# Changing a minibinder against a rubrerythrin family protein

The target is a rubrerythrin family protein from Bacteroidota.

Target sequence: MATGTKTRSNARSAQTEGLPNEKFQALFMAELKDIYWAEKHLYKFLQKIQKYISTHQLLMTVADHEAETAIHIERLEEVFALMDKKPSGQKCEAMAGLIHEAQDFIDDTDAMVRDAALIISLQKMEHYEIASYGSLRTLAAMMNKPRASDILGTTLLEEKDADSMLTNIAETSVNEEAVME

Starting binder: TLIENLIRLIKMLKELIKELEEEDEREENGGDSRKRRQNRFILRQLIKRPIRQIKYLIRKIKEAQ

Here is the predicted structure of the unmutated complex.
Amino acid sequence: MATGTKTRSNARSAQTEGLPNEKFQALFMAELKDIYWAEKHLYKFLQKIQKYISTHQLLMTVADHEAETAIHIERLEEVFALMDKKPSGQKCEAMAGLIHEAQDFIDDTDAMVRDAALIISLQKMEHYEIASYGSLRTLAAMMNKPRASDILGTTLLEEKDADSMLTNIAETSVNEEAVME
Amino acid sequence: TLIENLIRLIKMLKELIKELEEEDEREENGGDSRKRRQNRFILRQLIKRPIRQIKYLIRKIKEAQ
């Protein structure tokens, strides 16, 4: 008789899979809204700081990363669509705080030390994004959303590359010049 | 904004290529210093980024057609 086995299997599977998955989806969506807000505000911040940059190679790096951040925002909107949700942000207190601290550095430093201070702030923001995208990629994989996980992983690698680029500039052009002044 | 972003990236890439060519010319004329080697390294790493972004945007534009 297949009736008893089929009924027990269906009941156990439905109960076991339903509860944790819904809470993981809620966590994922909260963090997705958080990084969406963060990327939109970072995009605006990257635009605004370019007039304060003295080192040409830092300026070009920031301008390039602004363009890259626009791509990251579009990819997040694709992830929202894969989740059948309209894109929306939720204030990211961490990024808001990092932007605030960066503005304080801009206000308190002169031109050459300002470039070094901006790199410090930008690398903190990149490391926040590396942690966020790493977590989002893992959650998407756990929820069996492999396309969303792949999109988030692509951005994770790009954020790591942006951080590495900032390290290269800090070690070779900007911090060397600031010390000489 | 896709096309505006693409145009901006192409302009940036042209500027970076010009800068790298200028650094290569200075090296050929016997002016090779630590700062010049550092500039070439940064430019070579930086150029890879808009190239990657341009390839991505061209693909997205083709997919929308």

All structures and binding effects here are computed estimates that would need confirming by experiment.

## Q45R

Binder Q45 rests against target M165. Is binding diminished in the Q45R variant? Yes, it is predicted to be weaker.

Arginine adds a salt bridge to target D161 and a hydrogen bond to S164, but binder I42 and R49 leave M165, and binder R52 loses target E68. Those losses may outweigh the gains.

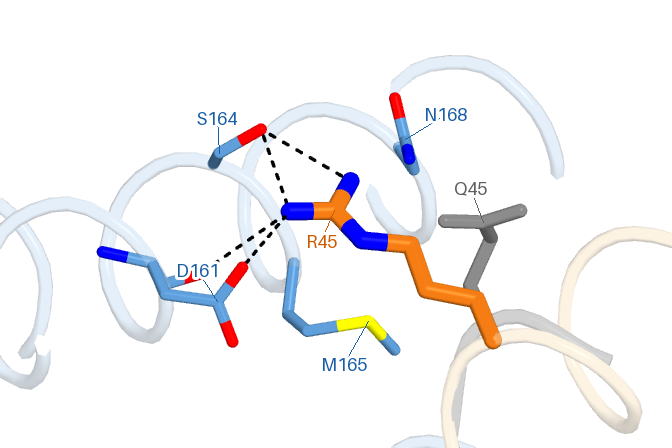
Q45R beside target D161, S164 and M165, with the old side chain gray, the new one orange and target residues blue. Throughout, dashed lines are the polar contacts of just the one model drawn; the text follows the consensus of the predictions, so the two can differ.

## N5K/E15Q

Binder N5 hydrogen-bonds to the backbone of target A67, while binder E15 meets target M60. Does N5K/E15Q lose or gain affinity? It loses a great deal of predicted affinity.

Lysine trades the backbone bond for a salt bridge to target E74, and glutamine only grazes M60. Either change could be responsible.

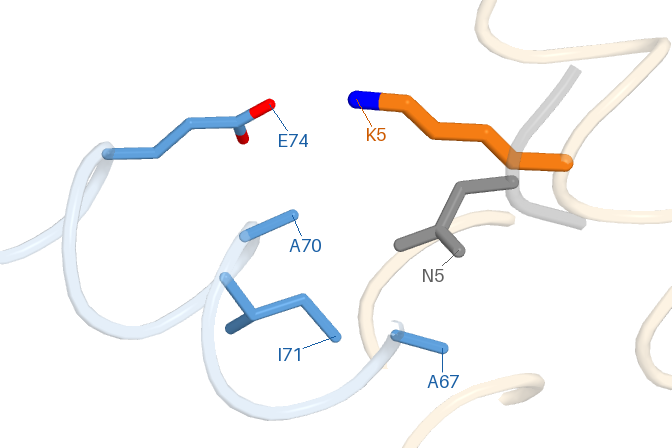
N5K beside target A67, I71 and E74.

## E15K/K35L

Binder E15 touches target M60, and binder K35 pairs with target E177. After E15K/K35L, how well does the design bind? Much less well, the prediction says.

The new lysine finds no stable partner, leucine cannot keep the salt bridge, and binder N5 and L9 slip off target A67. Both helices may share the damage.

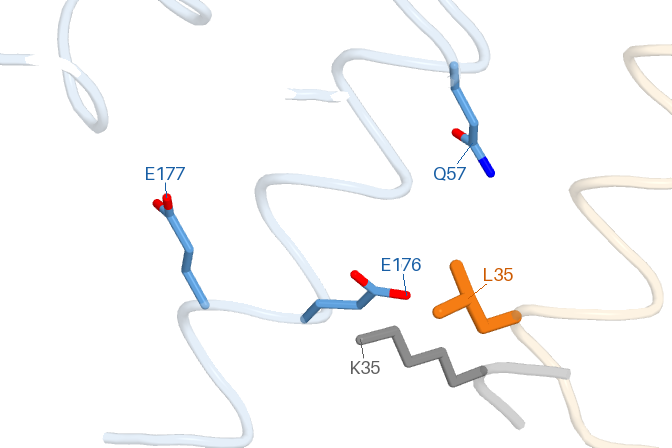
K35L beside target Q57, E176 and E177.

## Y56F

Binder Y56 lies against target I71 and R75. How does Y56F affect the bound state? The modelled complex is strongly destabilised.

Phenylalanine keeps I71 but loses R75, and binder N5 and Q38 lose contacts too. The hydroxyl may help seat the ring beside the charged arginine.

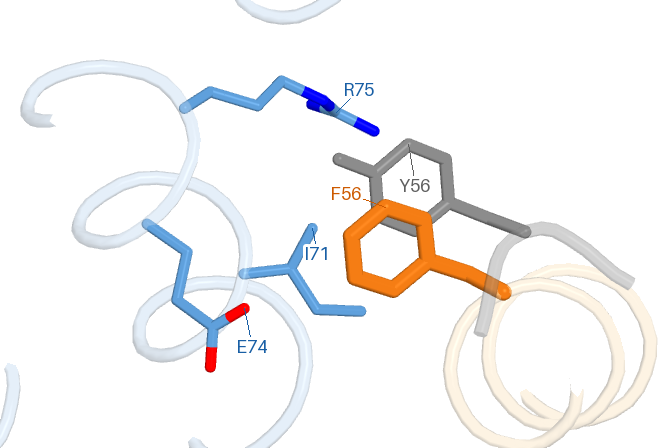
Y56F beside target I71, E74 and R75.

## L9V/Q45T

Binder L9 and Q45 touch target A67 and M165, respectively. Does L9V/Q45T diminish binding? Yes, predicted binding falls sharply.

Threonine retains M165, but valine hardly reaches A67, and binder N5 loses its hydrogen bond. Looser packing may contribute, though neither change is tested alone.

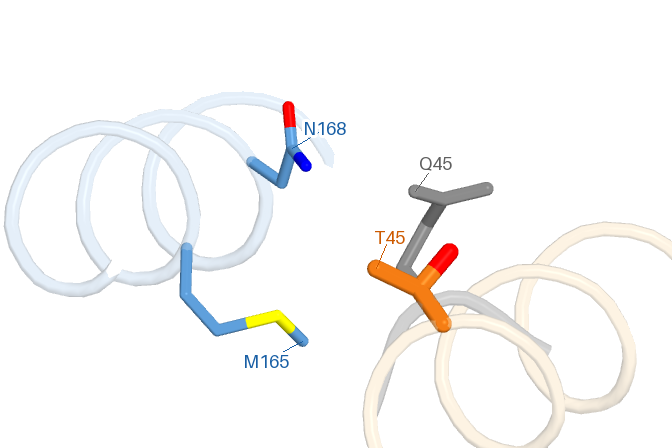
Q45T beside target M165 and N168.

## L9V/L57W

Binder L57 contacts target I71, a helical turn from where binder L9 meets A67. Does L9V/L57W lose or gain affinity? Neither: predicted affinity is about the same, and the starting sequence remains the working design.

Tryptophan spans target I71 and E74, and binder R49 gains a hydrogen bond to target H65. These additions may offset valine's poor reach.

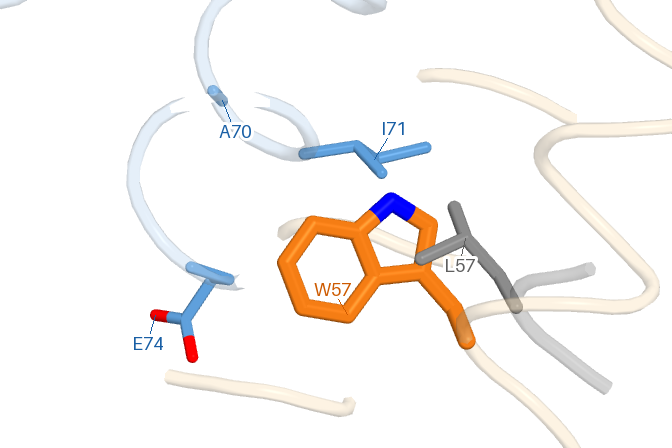
L57W beside target A70, I71 and E74.

## N39Y

Binder N39, in the second helix, only brushes target Q57. How well does the N39Y variant bind? It is expected to bind far less well.

No reliable bound arrangement emerges, so contacts cannot explain the result. The ring may simply be too bulky here.

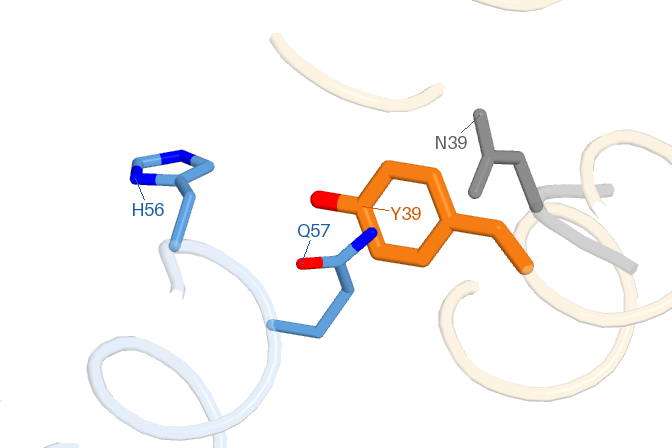
N39Y beside target H56 and Q57.

## M12E

Binder M12, in the first helix, nestles against target M60, A63 and D64. What does M12E do to the bound state? It is predicted to destabilise it severely.

The variant's placement is uncertain. Plausibly, glutamate sacrifices hydrophobic packing while bringing a negative charge next to D64.

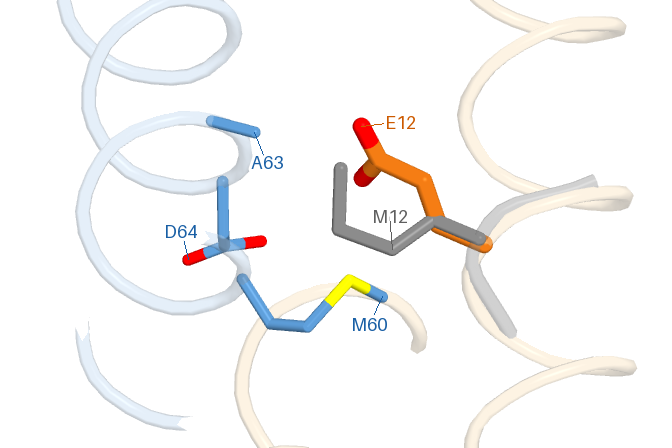
M12E laid onto the earlier design's pose, beside target M60, A63 and D64.

## L16I/I42Q

Binder L16 touches target M60, while binder I42 sits among target Q57, M165, N168 and I169. Is binding weakened by L16I/I42Q? Yes, greatly, according to the prediction.

The binder cannot be placed with confidence. Polar glutamine may suit this partly hydrophobic patch poorly, but the altered branching at position 16 could also matter.

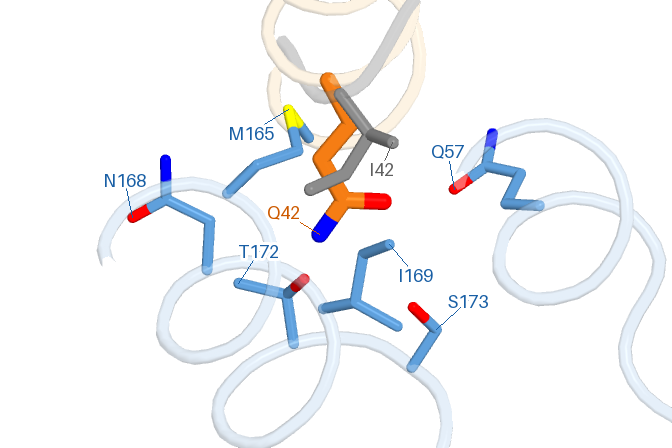
I42Q laid onto the earlier design's pose, beside target Q57, M165, N168 and I169.

## R49I

Binder R49 forms salt bridges with target D64, E68 and D161, and leans on A162 and M165. Does R49I cost or add affinity? The computed cost is large.

The new contacts are uncertain, but isoleucine has no charge to offer the three acidic residues, which likely explains the loss.

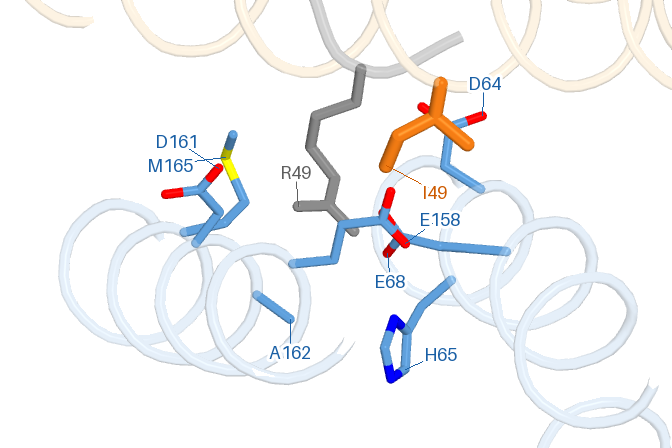
R49I beside target D64, E68, D161 and M165.

## L9Y

Binder L9 covers target A67. After L9Y, how well does the design bind? Less well than before, by prediction.

Tyrosine keeps A67, reaches target I71 and hydrogen-bonds to the backbone of D64 and E68. However, binder N5 loses A67 and binder M12 loses target A63, suggesting that the ring displaces its neighbours.

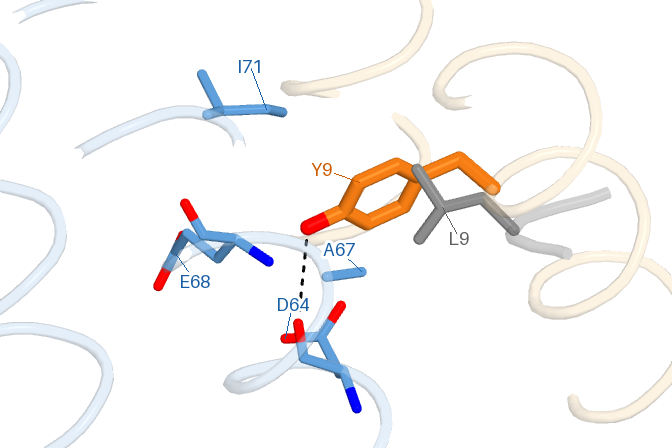
L9Y beside target D64, A67, E68 and I71.

## M12F/Y56L

Binder M12 meets target M60, A63 and D64, and binder Y56 meets target I71 and R75. How does the bound state fare with M12F/Y56L? It is modelled as much less stable.

Phenylalanine keeps methionine's partners, whereas leucine loses I71 and scarcely reaches R75. That points toward position 56, without isolating it.

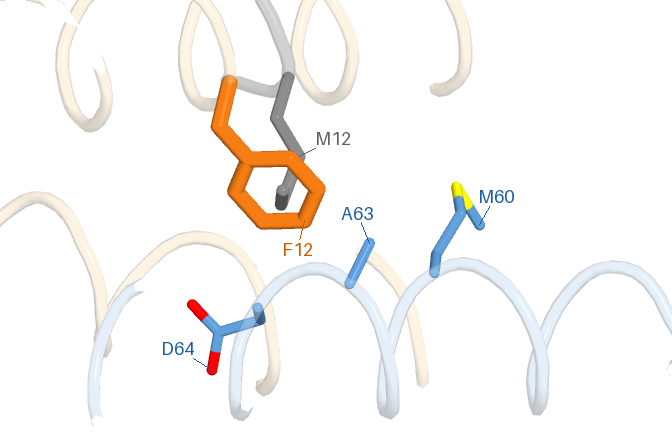
M12F beside target M60, A63 and D64.

## I42F

Binder I42 faces target Q57, M165, N168 and I169. Is binding diminished in the I42F variant? No, predicted binding is enhanced, and I42F enters the working design.

Phenylalanine gives up N168 but keeps the other three and reaches target M60. The larger hydrophobic side chain probably fills the space between the target's helices better.

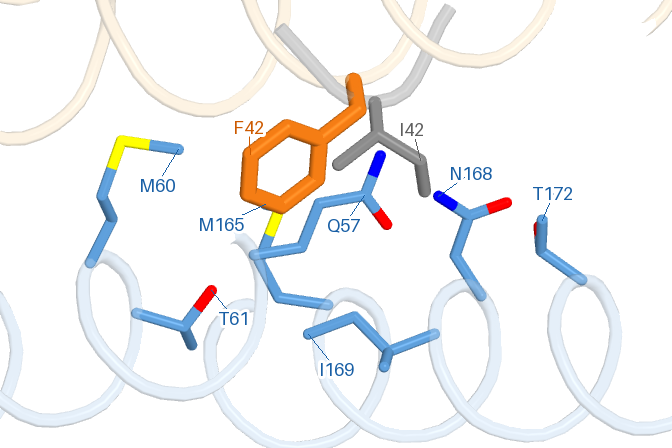
I42F beside target Q57, M60, M165 and I169.

## G31E/Q45R

Binder G31 lies in the loop with no lasting target contact, and binder Q45 still touches target M165. Does G31E/Q45R lose or gain affinity relative to the working design? It gains predicted affinity, and both changes are carried forward.

Glutamate finds no steady partner, while arginine again bonds to target D161 and S164. Since Q45R alone hurt earlier, these bonds cannot be the whole explanation. Nearby binder F42 may accommodate arginine better, or G31E may act indirectly.

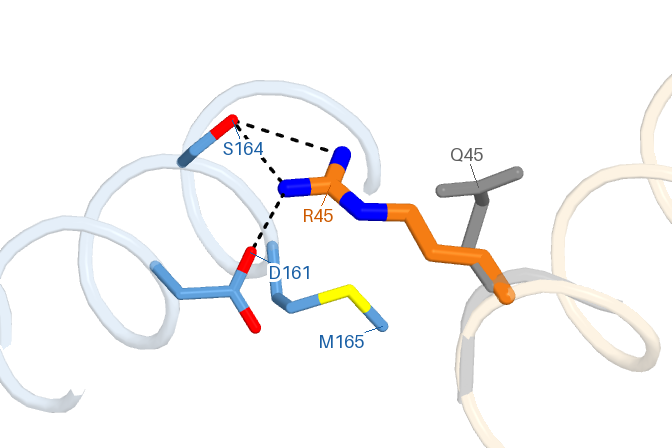
Q45R beside target D161, S164 and M165.

## M12R/E15Q

Binder M12 now rests on target A63 and D64, while binder E15 skims target M60. After M12R/E15Q, how well does the design bind? It is predicted to bind far less well, so neither change is kept.

Arginine forms a salt bridge with D64, but glutamine has no stable contact and binder N5 lets go of target A67. The new pairing may shift the first helix, though the two changes cannot be separated.

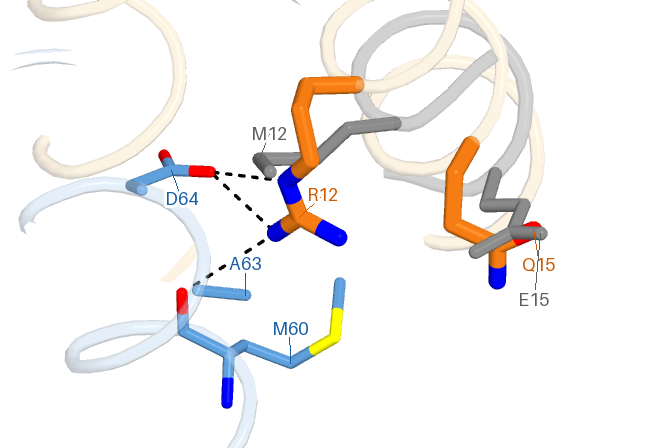
M12R/E15Q beside target M60, A63 and D64.

## What this target wants from a binder

The best design overall is G31E/I42F/Q45R, with a confidently modelled interface and far better predicted binding than the start.

Final binder: TLIENLIRLIKMLKELIKELEEEDEREENGEDSRKRRQNRFFLRRLIKRPIRQIKYLIRKIKEAQ

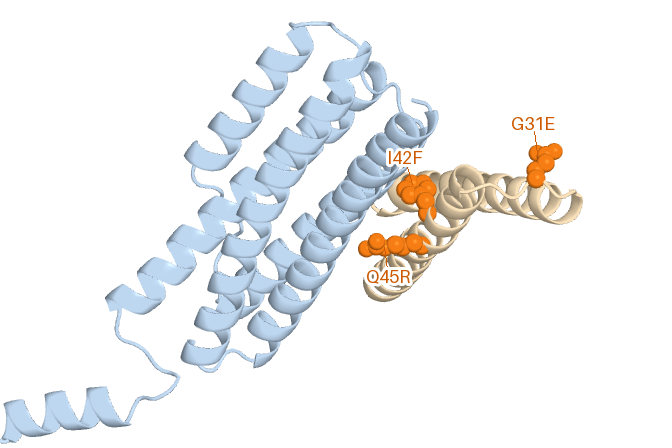
The final complex, with the target pale blue, the binder pale orange and the side chains changed by G31E/I42F/Q45R as orange spheres.

On the binder's second helix, the predictions favour phenylalanine at 42 against target M165 and I169, arginine at 49 among target D64, E68 and D161, and tyrosine at 56 beside target I71 and R75. Arginine at 45 is supported only in company with binder F42 and E31. On the first helix, they favour keeping N5 and L9 against target A67, and methionine at 12 against target A63 and D64.

They argue against a bulky ring at 39, charge at 12, losing the charge at 49 and removing the hydroxyl at 56. They also caution against adding a salt bridge or hydrogen bond without checking what its neighbours give up.